The target is ribosome-binding factor A.

Target sequence: MGKTAGKMPSQRQLRVAEEIRHALVNIFQRGELRDPQLANISVTVSEVRVSPDLKKAIAFVTPFGGGEAEPLITAMGRATPFIRHRLGQELTLKFVPTISFQADHSFDYAERISEVLRSAVSGSKR

Starting minibinder sequence: NGMSEEEKEAKERLSLLERILSAFDKVLAWLKEKHRKGEIGIKYVIVKWEFLSPAKEAEKVNEMNIKSLKKLAEKLEKLVEIINQ

In silico complex, binder last:
């Protein structure tokens, strides 16, 4: 939780992040990845975060249908050099950020907090 | 008159908890819907980012006093205003 709880991203970070997200979606949709585990799996890219210096990016992904993300993340790790090469061809950026992939667990945590709040409301009604 | 100070505080606490839950669930539902539709723009990123701190605070909601609950409710309700714009 602390790693992503820094400052709000700048407009430039947000614009670059959205550009990267769109490029990733295009790469995945066109079936350019030769890895059999990636070629046959629909992937949602929910968010991209870019460092303030624009040199690093984290893409948060979820398998379509809500399955386990860890095998997907492992396969994307193996494919990262190819994906970054393709990003360099798709983007108009002077420097292509290094990219990593993580499972998007943001909603898992928030759902647990919603349950905590619901319990607090129910307990107070007594 | 008919209500003790403890009863007044309990009712105020419940009201604040209901505000917090309502606002929290509204923001969460909005984020999930944008994610499901692939409508991930700058507004989504800003709201998701600003949602992290209040979510962490809400984890300890049962330990919060009235003053802290009011601040948490206000933070979440500001996010609800943003998503409705």
């Amino acid at each position: 939780m602390g790693k992503t709880a820094g400052k709000m991203p700048s407009q430039r970070q947000l614009r670059v992040a959205e550009e990267i997200r769109h490029a990733l979606v295009n790469i995945f949709q066109r079936g350019e990845l030769r890895d059999p585990q990636l070629a046959n799996i629909s992937v949602t890219v929910s968010e991209v975060r870019v460092s303030p210096d624009l040199k690093k990016a984290i893409a948060f992904v979820t398998p379509f249908g809500g399955g386990e993300a860890e095998p997907l993340i492992t396969a994307m790790g193996r494919a990262t050099p190819f994906i970054r090469h393709r990003l360099g061809q798709e983007l108009t950026l002077k420097f292509v950020p290094t990219i990593s992939f993580q499972a998007d667990h943001s909603f898992d945590y928030a759902e647990r907090i919603s349950e905590v709040l619901r319990s607090a409301v129910s307990g107070s009604k007594r | 008159n008919g209500m003790s100070e403890e009863e007044k505080e309990a009712k105020e606490r419940l009201s604040l908890l209901e505000r917090i839950l309502s606002a929290f669930d509204k923001v969460l539902a909005w984020l999930k819907e944008k994610h499901r539709k692939g409508e991930i723009g700058i507004k989504y990123v800003i709201v998701k980012w600003e949602f992290l701190s209040p979510a962490k605070e809400a984890e300890k909601v049962n330990e919060m006093n009235i003053k802290s609950l009011k601040k948490l409710a206000e933070k979440l309700e500001k996010l609800v205003e943003i998503i409705n714009q």

Every structure and every effect on binding described here comes from computation, not experiment.

## Trial 1: positions 17 and 32

The L17->V/K32->W variant is predicted to leave the binder far less able to bind the target. In the starting design's first helix, L17 rests on target A120, while K32 lies against target F107 and forms a salt bridge with target E111. Valine has a shorter reach and tryptophan cannot pair with a charge, so either edit could contribute. The variant has no reliable modelled placement on the target, which leaves the cause open. The starting design remains the running best.

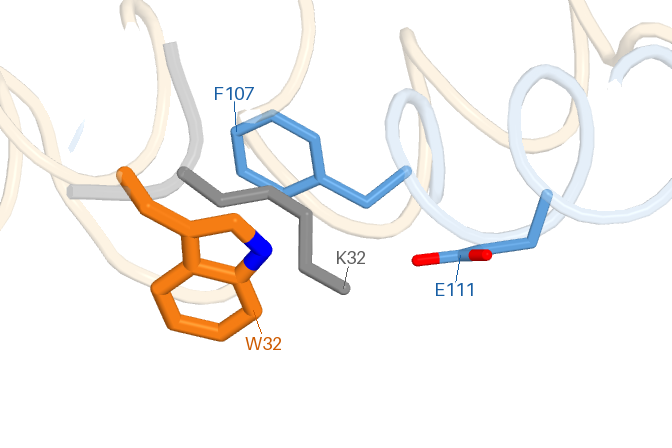
K32->W overlaid on the earlier design's pose, with the old side chain in gray, the new one in orange, and target F107 and E111 in blue. Dashes in these pictures mark polar contacts in a single prediction; some don't hold up in repeat predictions, and the text doesn't count them.

## Trial 2: positions 40 and 45

In silico, I40->L/V45->Q should raise affinity for the target greatly. In the binder's loop, I40 lies against target R21 and S46, whereas L40 makes a backbone hydrogen bond to R21. In the second helix, binder V45 touches target L14; Q45 instead hydrogen bonds to the backbone of target S46 and rests on target E47. Binder H35 loses its contact with S46. The new hydrogen bonds plausibly suit this polar surface, although neither edit can be credited alone. Both are carried forward.

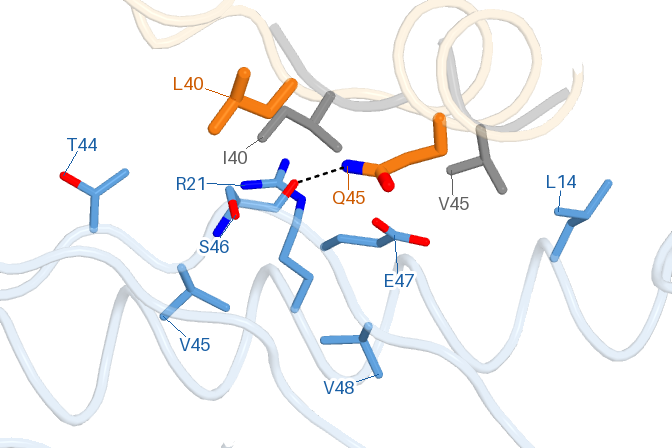
I40->L/V45->Q with target L14, R21 and the stretch from T44 to V48.

## Trial 3: positions 25, 40 and 42

As a variant of the running best, D25->N/L40->D/I42->V is predicted to be a weaker binder. Binder N25 keeps the hydrogen bond to target S114 but, being neutral, gives up the salt bridge with target R118. Binder D40 loses the backbone bond to target R21, and V42 no longer holds target L14. Binder E50 also leaves target M8. Any of these losses could matter, and the edits are dropped.

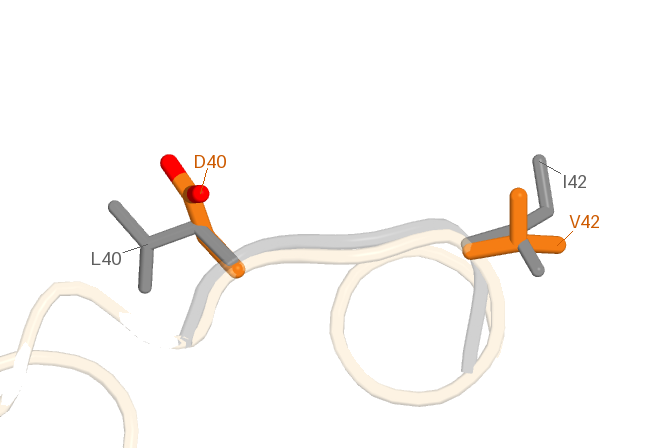
L40->D/I42->V with the old binder overlaid on the new pose and no target residue near enough to be drawn.

## Trial 4: positions 31, 32 and 49

The L31->F/K32->N/W49->M variant is expected to bind about as well as the running best. Binder F31 and N32 only graze target F107, which their predecessors press against, and the salt bridge to target E111 disappears. Binder W49 covers target K7, M8 and P9, whereas M49 reaches only P9. Binder L28 and E50 each lose a contact too. The thinner interface does not explain the unchanged result, and the edits are not kept.

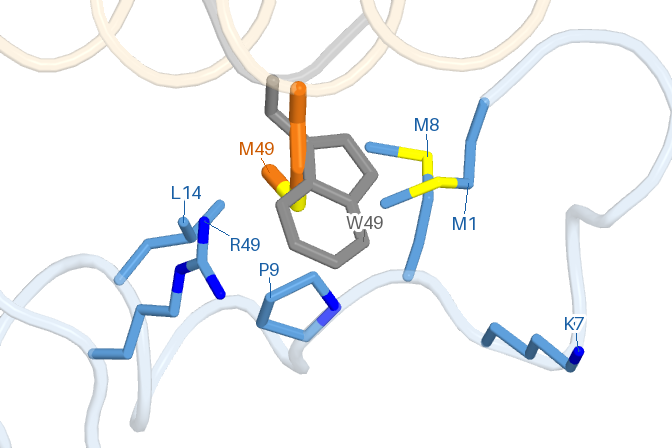
W49->M with target M1, K7, M8, P9, L14 and R49.

## Trial 5: positions 25, 54 and 56

In silico, D25->N/P54->Y/K56->R should raise affinity. Binder N25 again keeps its bond to target S114 and loses the salt bridge to R118. Binder R56 settles against target Y109, which K56 only brushes. Position 54 has no stable target contact before or after, but removing proline may regularize the second helix. That would fit the new contacts of binder I42, F51 and L52 with target E18, A110 and S106, respectively, though binder L28 leaves target E111. The contributions cannot be separated, and all three edits enter the running best.

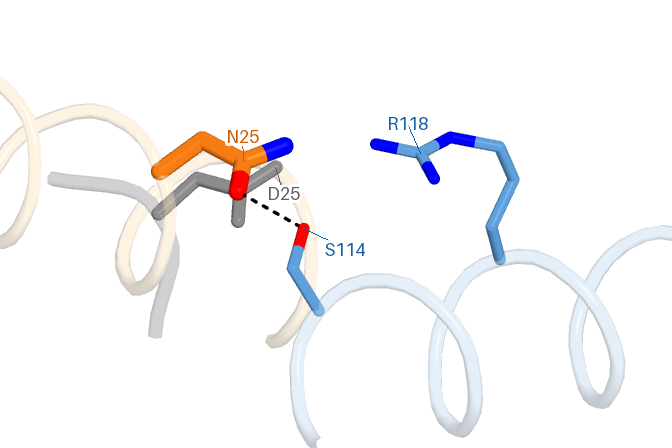
D25->N with target S114 and R118.

## Trial 6: positions 42 and 44

Relative to the running best, I42->N/Y44->H is computed to be a much weaker binder. Binder I42 rests on target E18, and Y44 lightly touches target S46 and F107; neither replacement holds a lasting contact. Binder K48 gains a hydrogen bond to target S106 but loses its salt bridge with E47, while binder I46 and W49 part from target L14 and G6, respectively. The more polar side chains may seat this end of the second helix less well. Neither edit is retained.

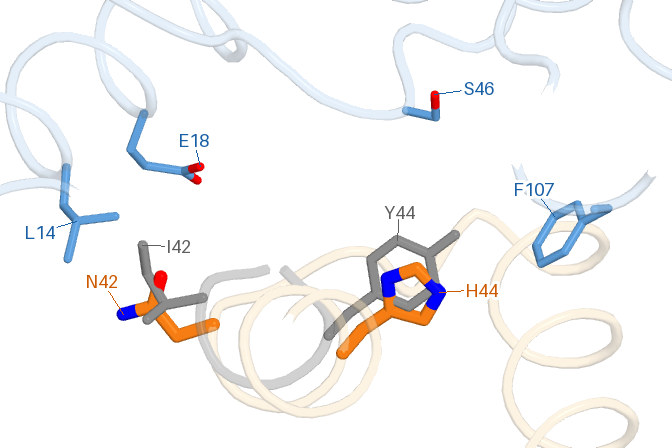
I42->N/Y44->H with target L14, E18, S46 and F107.

## Trial 7: positions 17, 20 and 44

The L17->R/I20->A/Y44->L variant is predicted to be far less able to bind. Binder R17 stays on target A120 and adds hydrogen bonds to its backbone and to target S124. However, binder A20 scarcely reaches target L117, L44 loses tyrosine's light contacts, and binder H35 loses a hydrogen bond to target T62. The added polar bonds may not compensate for reduced hydrophobic packing. Replacing Y44 again accompanies a large loss, although that edit is not isolated. The running best stands.

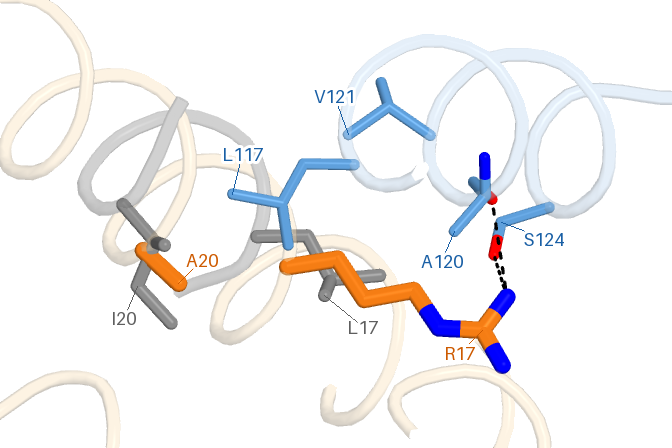
L17->R/I20->A with target L117, A120, V121 and S124.

## Trial 8: positions 25 and 58

In silico, N25->S/A58->L should not appreciably alter affinity. The shorter binder S25 loses the hydrogen bond to target S114. Binder L58 fits against target I113 and L117, which alanine only skims, but binder L52, E59 and V61 lose contacts with target Y109, I113 and L117, respectively. The added bulk may redistribute packing without improving it. The edits are not carried forward.

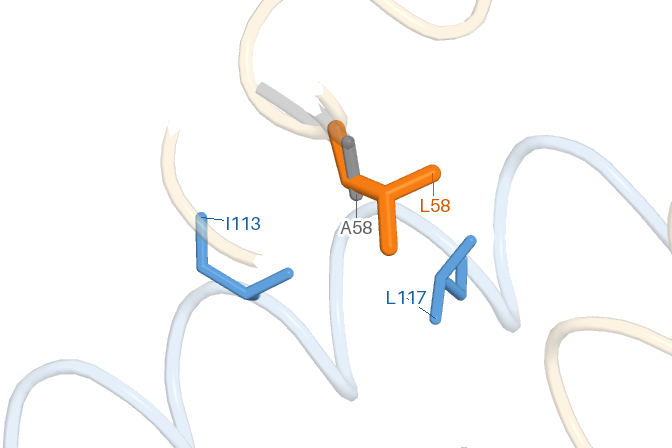
A58->L with target I113 and L117.

## Trial 9: positions 28 and 35

As a variant of the running best, L28->I/H35->M is modelled as a roughly equal binder. Binder I28 keeps target A110 but loses F107, and binder F24 comes away from A110. Binder M35 retains target T44 and F107 and trades histidine's contact and hydrogen bond with T62 for packing against S46. The bond to T62 thus appears replaceable when a sizeable side chain still covers this patch. The running best is unchanged.

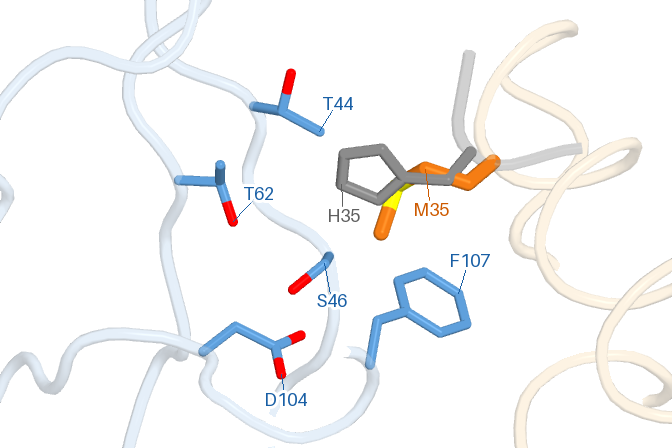
H35->M with target T44, S46, T62, D104 and F107.

## Trial 10: positions 49 and 61

The W49->F/V61->I variant is expected to leave the binder about as able to bind as before. Binder F49 still spans target K7, M8 and P9, giving up only G6, and binder I61 meets target L117 as valine does. Both edits conserve the character of the side chain and most of its contacts, which probably accounts for the result. Neither is adopted.

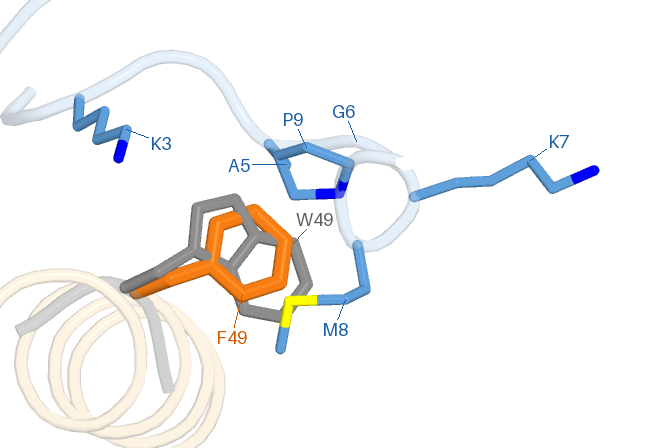
W49->F with target K3 and the stretch from A5 to P9.

## Trial 11: positions 28, 41 and 48

In silico, L28->R/G41->D/K48->E should lower affinity sharply. Binder K48 forms salt bridges with target E47 and D104; E48 puts a negative charge beside both, although it pairs with target K3. Binder R28 leaves target F107 and brings positive charge near target R118, and binder D41 loses glycine's faint contact with target E18 and R21. The links from binder K32 to target E111 and binder L40 to target R21 also break. Repulsion between like charges is a likely cause, and the edits are discarded.

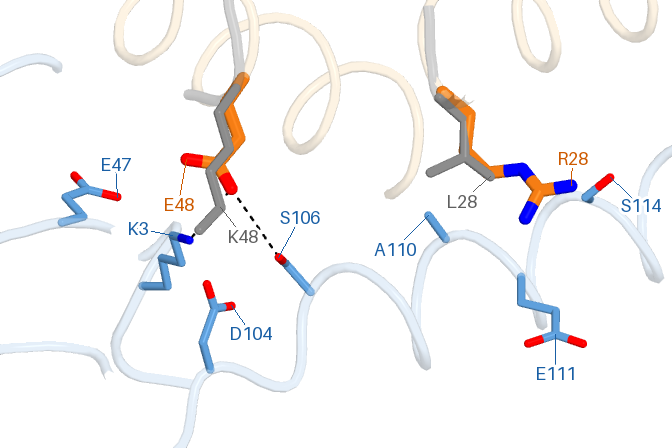
L28->R/K48->E with target K3, E47, D104, S106, A110, E111 and S114.

## Trial 12: positions 24 and 52

Compared with the running best, F24->Y/L52->M is predicted to be a similarly effective binder. Binder Y24 preserves the ring's contacts with target A110, I113, S114 and L117 and adds a hydrogen bond to the A110 backbone. Binder M52 covers target S106 and Y109 as leucine does, while binder A55 slips off Y109. The packing is largely conserved, and the extra bond brings no evident net benefit. The edits are not kept.

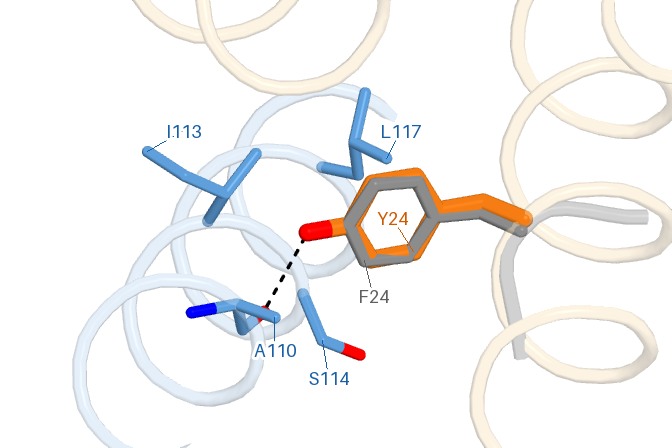
F24->Y with target A110, I113, S114 and L117.

## Trial 13: positions 25, 48 and 55

The N25->E/K48->L/A55->R variant is computed to be much less able to bind. Binder E25 exchanges the hydrogen bond to target S114 for a salt bridge with R118. Binder L48 touches target E47 but cannot pair with its charge or that of D104, and binder R55 keeps alanine's contacts with target Y109 and I113. Binder H35, I42 and Q45 also lose interactions. As in trial 11, removal of K48 is a plausible cause, though the bulk of R55 could contribute. The running best stays.

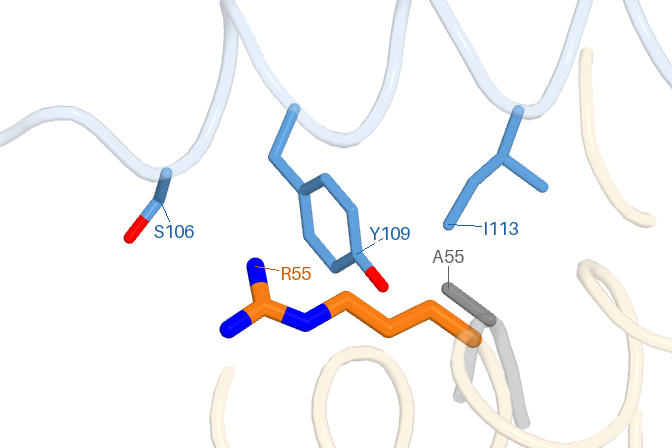
A55->R with target S106, Y109 and I113.

## Trial 14: positions 45 and 49

In silico, Q45->N/W49->I should reduce affinity greatly. Binder N45, a methylene shorter than glutamine, loses the hydrogen bond to the target S46 backbone and only grazes E47. Binder I49 retains just P9 of the target's G6 to P9 stretch. Methionine at 49 has a similarly small footprint in trial 4 without an overall penalty, so suspicion falls more on position 45, although the branched isoleucine may carry its own cost. Both edits are dropped.

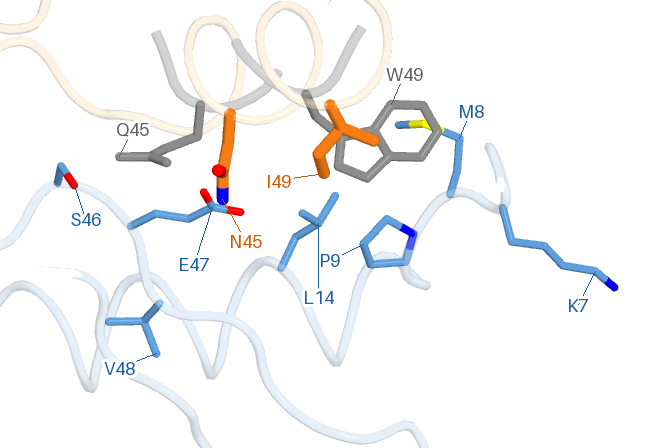
Q45->N/W49->I with target K7, M8, P9, L14, S46, E47 and V48.

## Trial 15: positions 32, 42 and 49

As a variant of the running best, K32->W/I42->R/W49->Y is expected to be a weaker binder. Binder W32 stays against target F107 but forfeits the salt bridge with E111. Binder R42 leaves target E18 and hydrogen bonds to Q11, while binder Y49 shifts to target M1 and M8. Trial 4 tolerates loss of the same salt bridge, so the bulk of W32 or the other edits may matter more. Every replacement of I42 so far accompanies a decline, always alongside other edits. None of the three is retained.

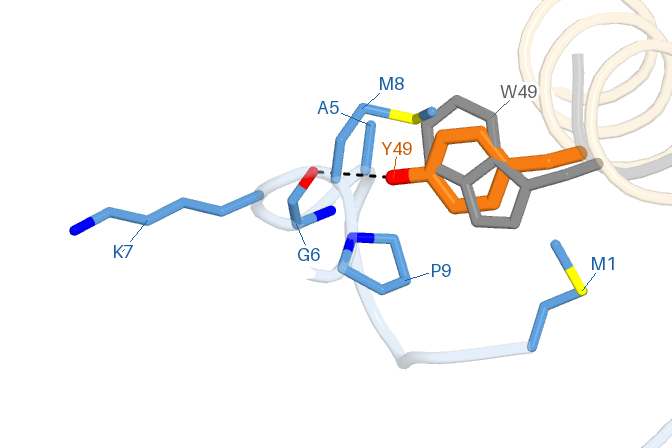
W49->Y with target M1 and the stretch from A5 to P9.

## Trial 16: positions 21 and 35

The L21->H/H35->N variant is predicted to leave the binder less able to bind. Binder H21 keeps target L117 and R118 but loses V121, and places a polar ring on a largely hydrophobic helix face. Binder N35 holds only target F107, losing T44 and T62. Given the tolerance of methionine in trial 9, reduced coverage seems a likelier cost at 35 than the missing hydrogen bond, but either edit could be responsible. The running best is unchanged.

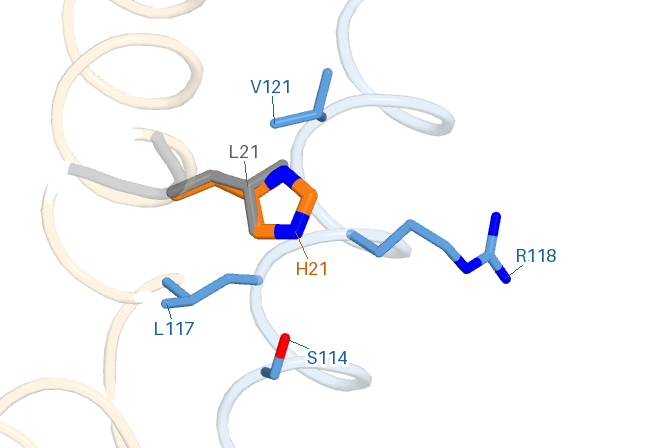
L21->H with target S114, L117, R118 and V121.

## Trial 17: positions 18, 46 and 59

In silico, E18->Q/I46->K/E59->L should leave affinity about the same. Binder Q18 still lies on target V121, and binder K46 keeps target L14 while losing M8. Binder L59 stays on target I113 but gives up glutamate's hydrogen bond and packing with Y109. Binder L52 and A55 also leave Y109, and binder H35 loses its bond to target T62. The contacts do not explain why these losses cost so little. The edits are not adopted.

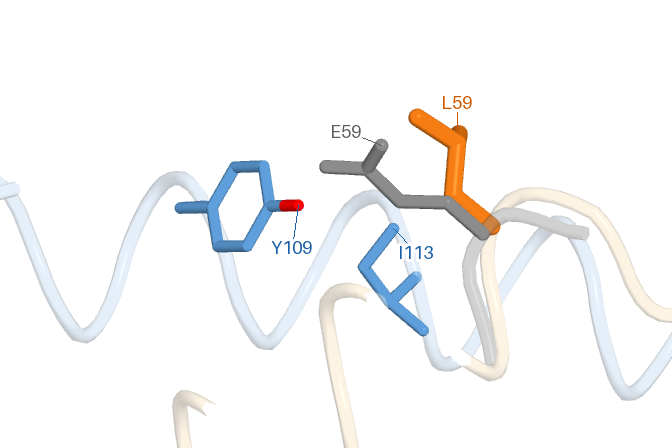
E59->L with target Y109 and I113.

## The best design and what the predictions favor

The best design overall comes from trial 5. It carries D25->N/I40->L/V45->Q/P54->Y/K56->R and is predicted to bind far better than the starting design, with a confidently modelled interface.

Final sequence: NGMSEEEKEAKERLSLLERILSAFNKVLAWLKEKHRKGELGIKYQIVKWEFLSYAREAEKVNEMNIKSLKKLAEKLEKLVEIINQ

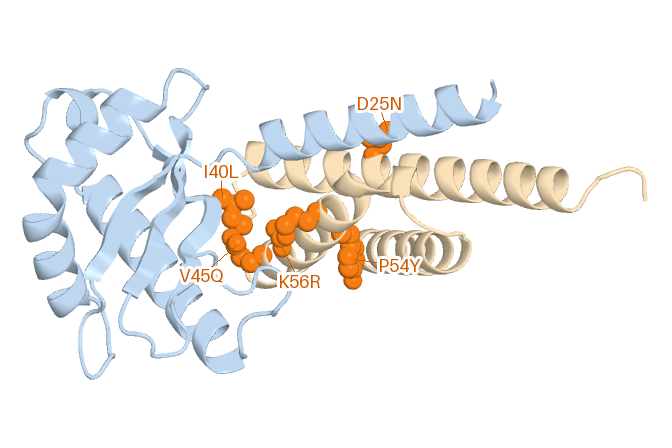
The whole final complex, with the target in pale blue, the binder in pale orange, and side chains that differ from the start as orange spheres.

The predictions favor a hydrophobic face on the binder's first helix, where L14, L17, I20, L21, F24, L28 and L31 follow the target's helical surface from F107 to K125. Near the target's strands, they favor a positive side chain at binder 48 for target E47 and D104, glutamine at 45 to reach the target S46 backbone, and histidine or methionine at 35. Binder L40, I42 and Y44 appear worth preserving, as does a second helix with tyrosine in place of proline at 54 and arginine at 56 against target Y109. Because the edits come in groups, these assignments are inferences.

Conservative changes at binder 24, 28, 49, 52 and 61 appear tolerated, and position 25 need not be charged. The predictions disfavor variants that put like charges beside target E47, D104 or R118, shorten binder 20 or 45, or make binder 21 or 42 polar, even when they form new hydrogen bonds or salt bridges.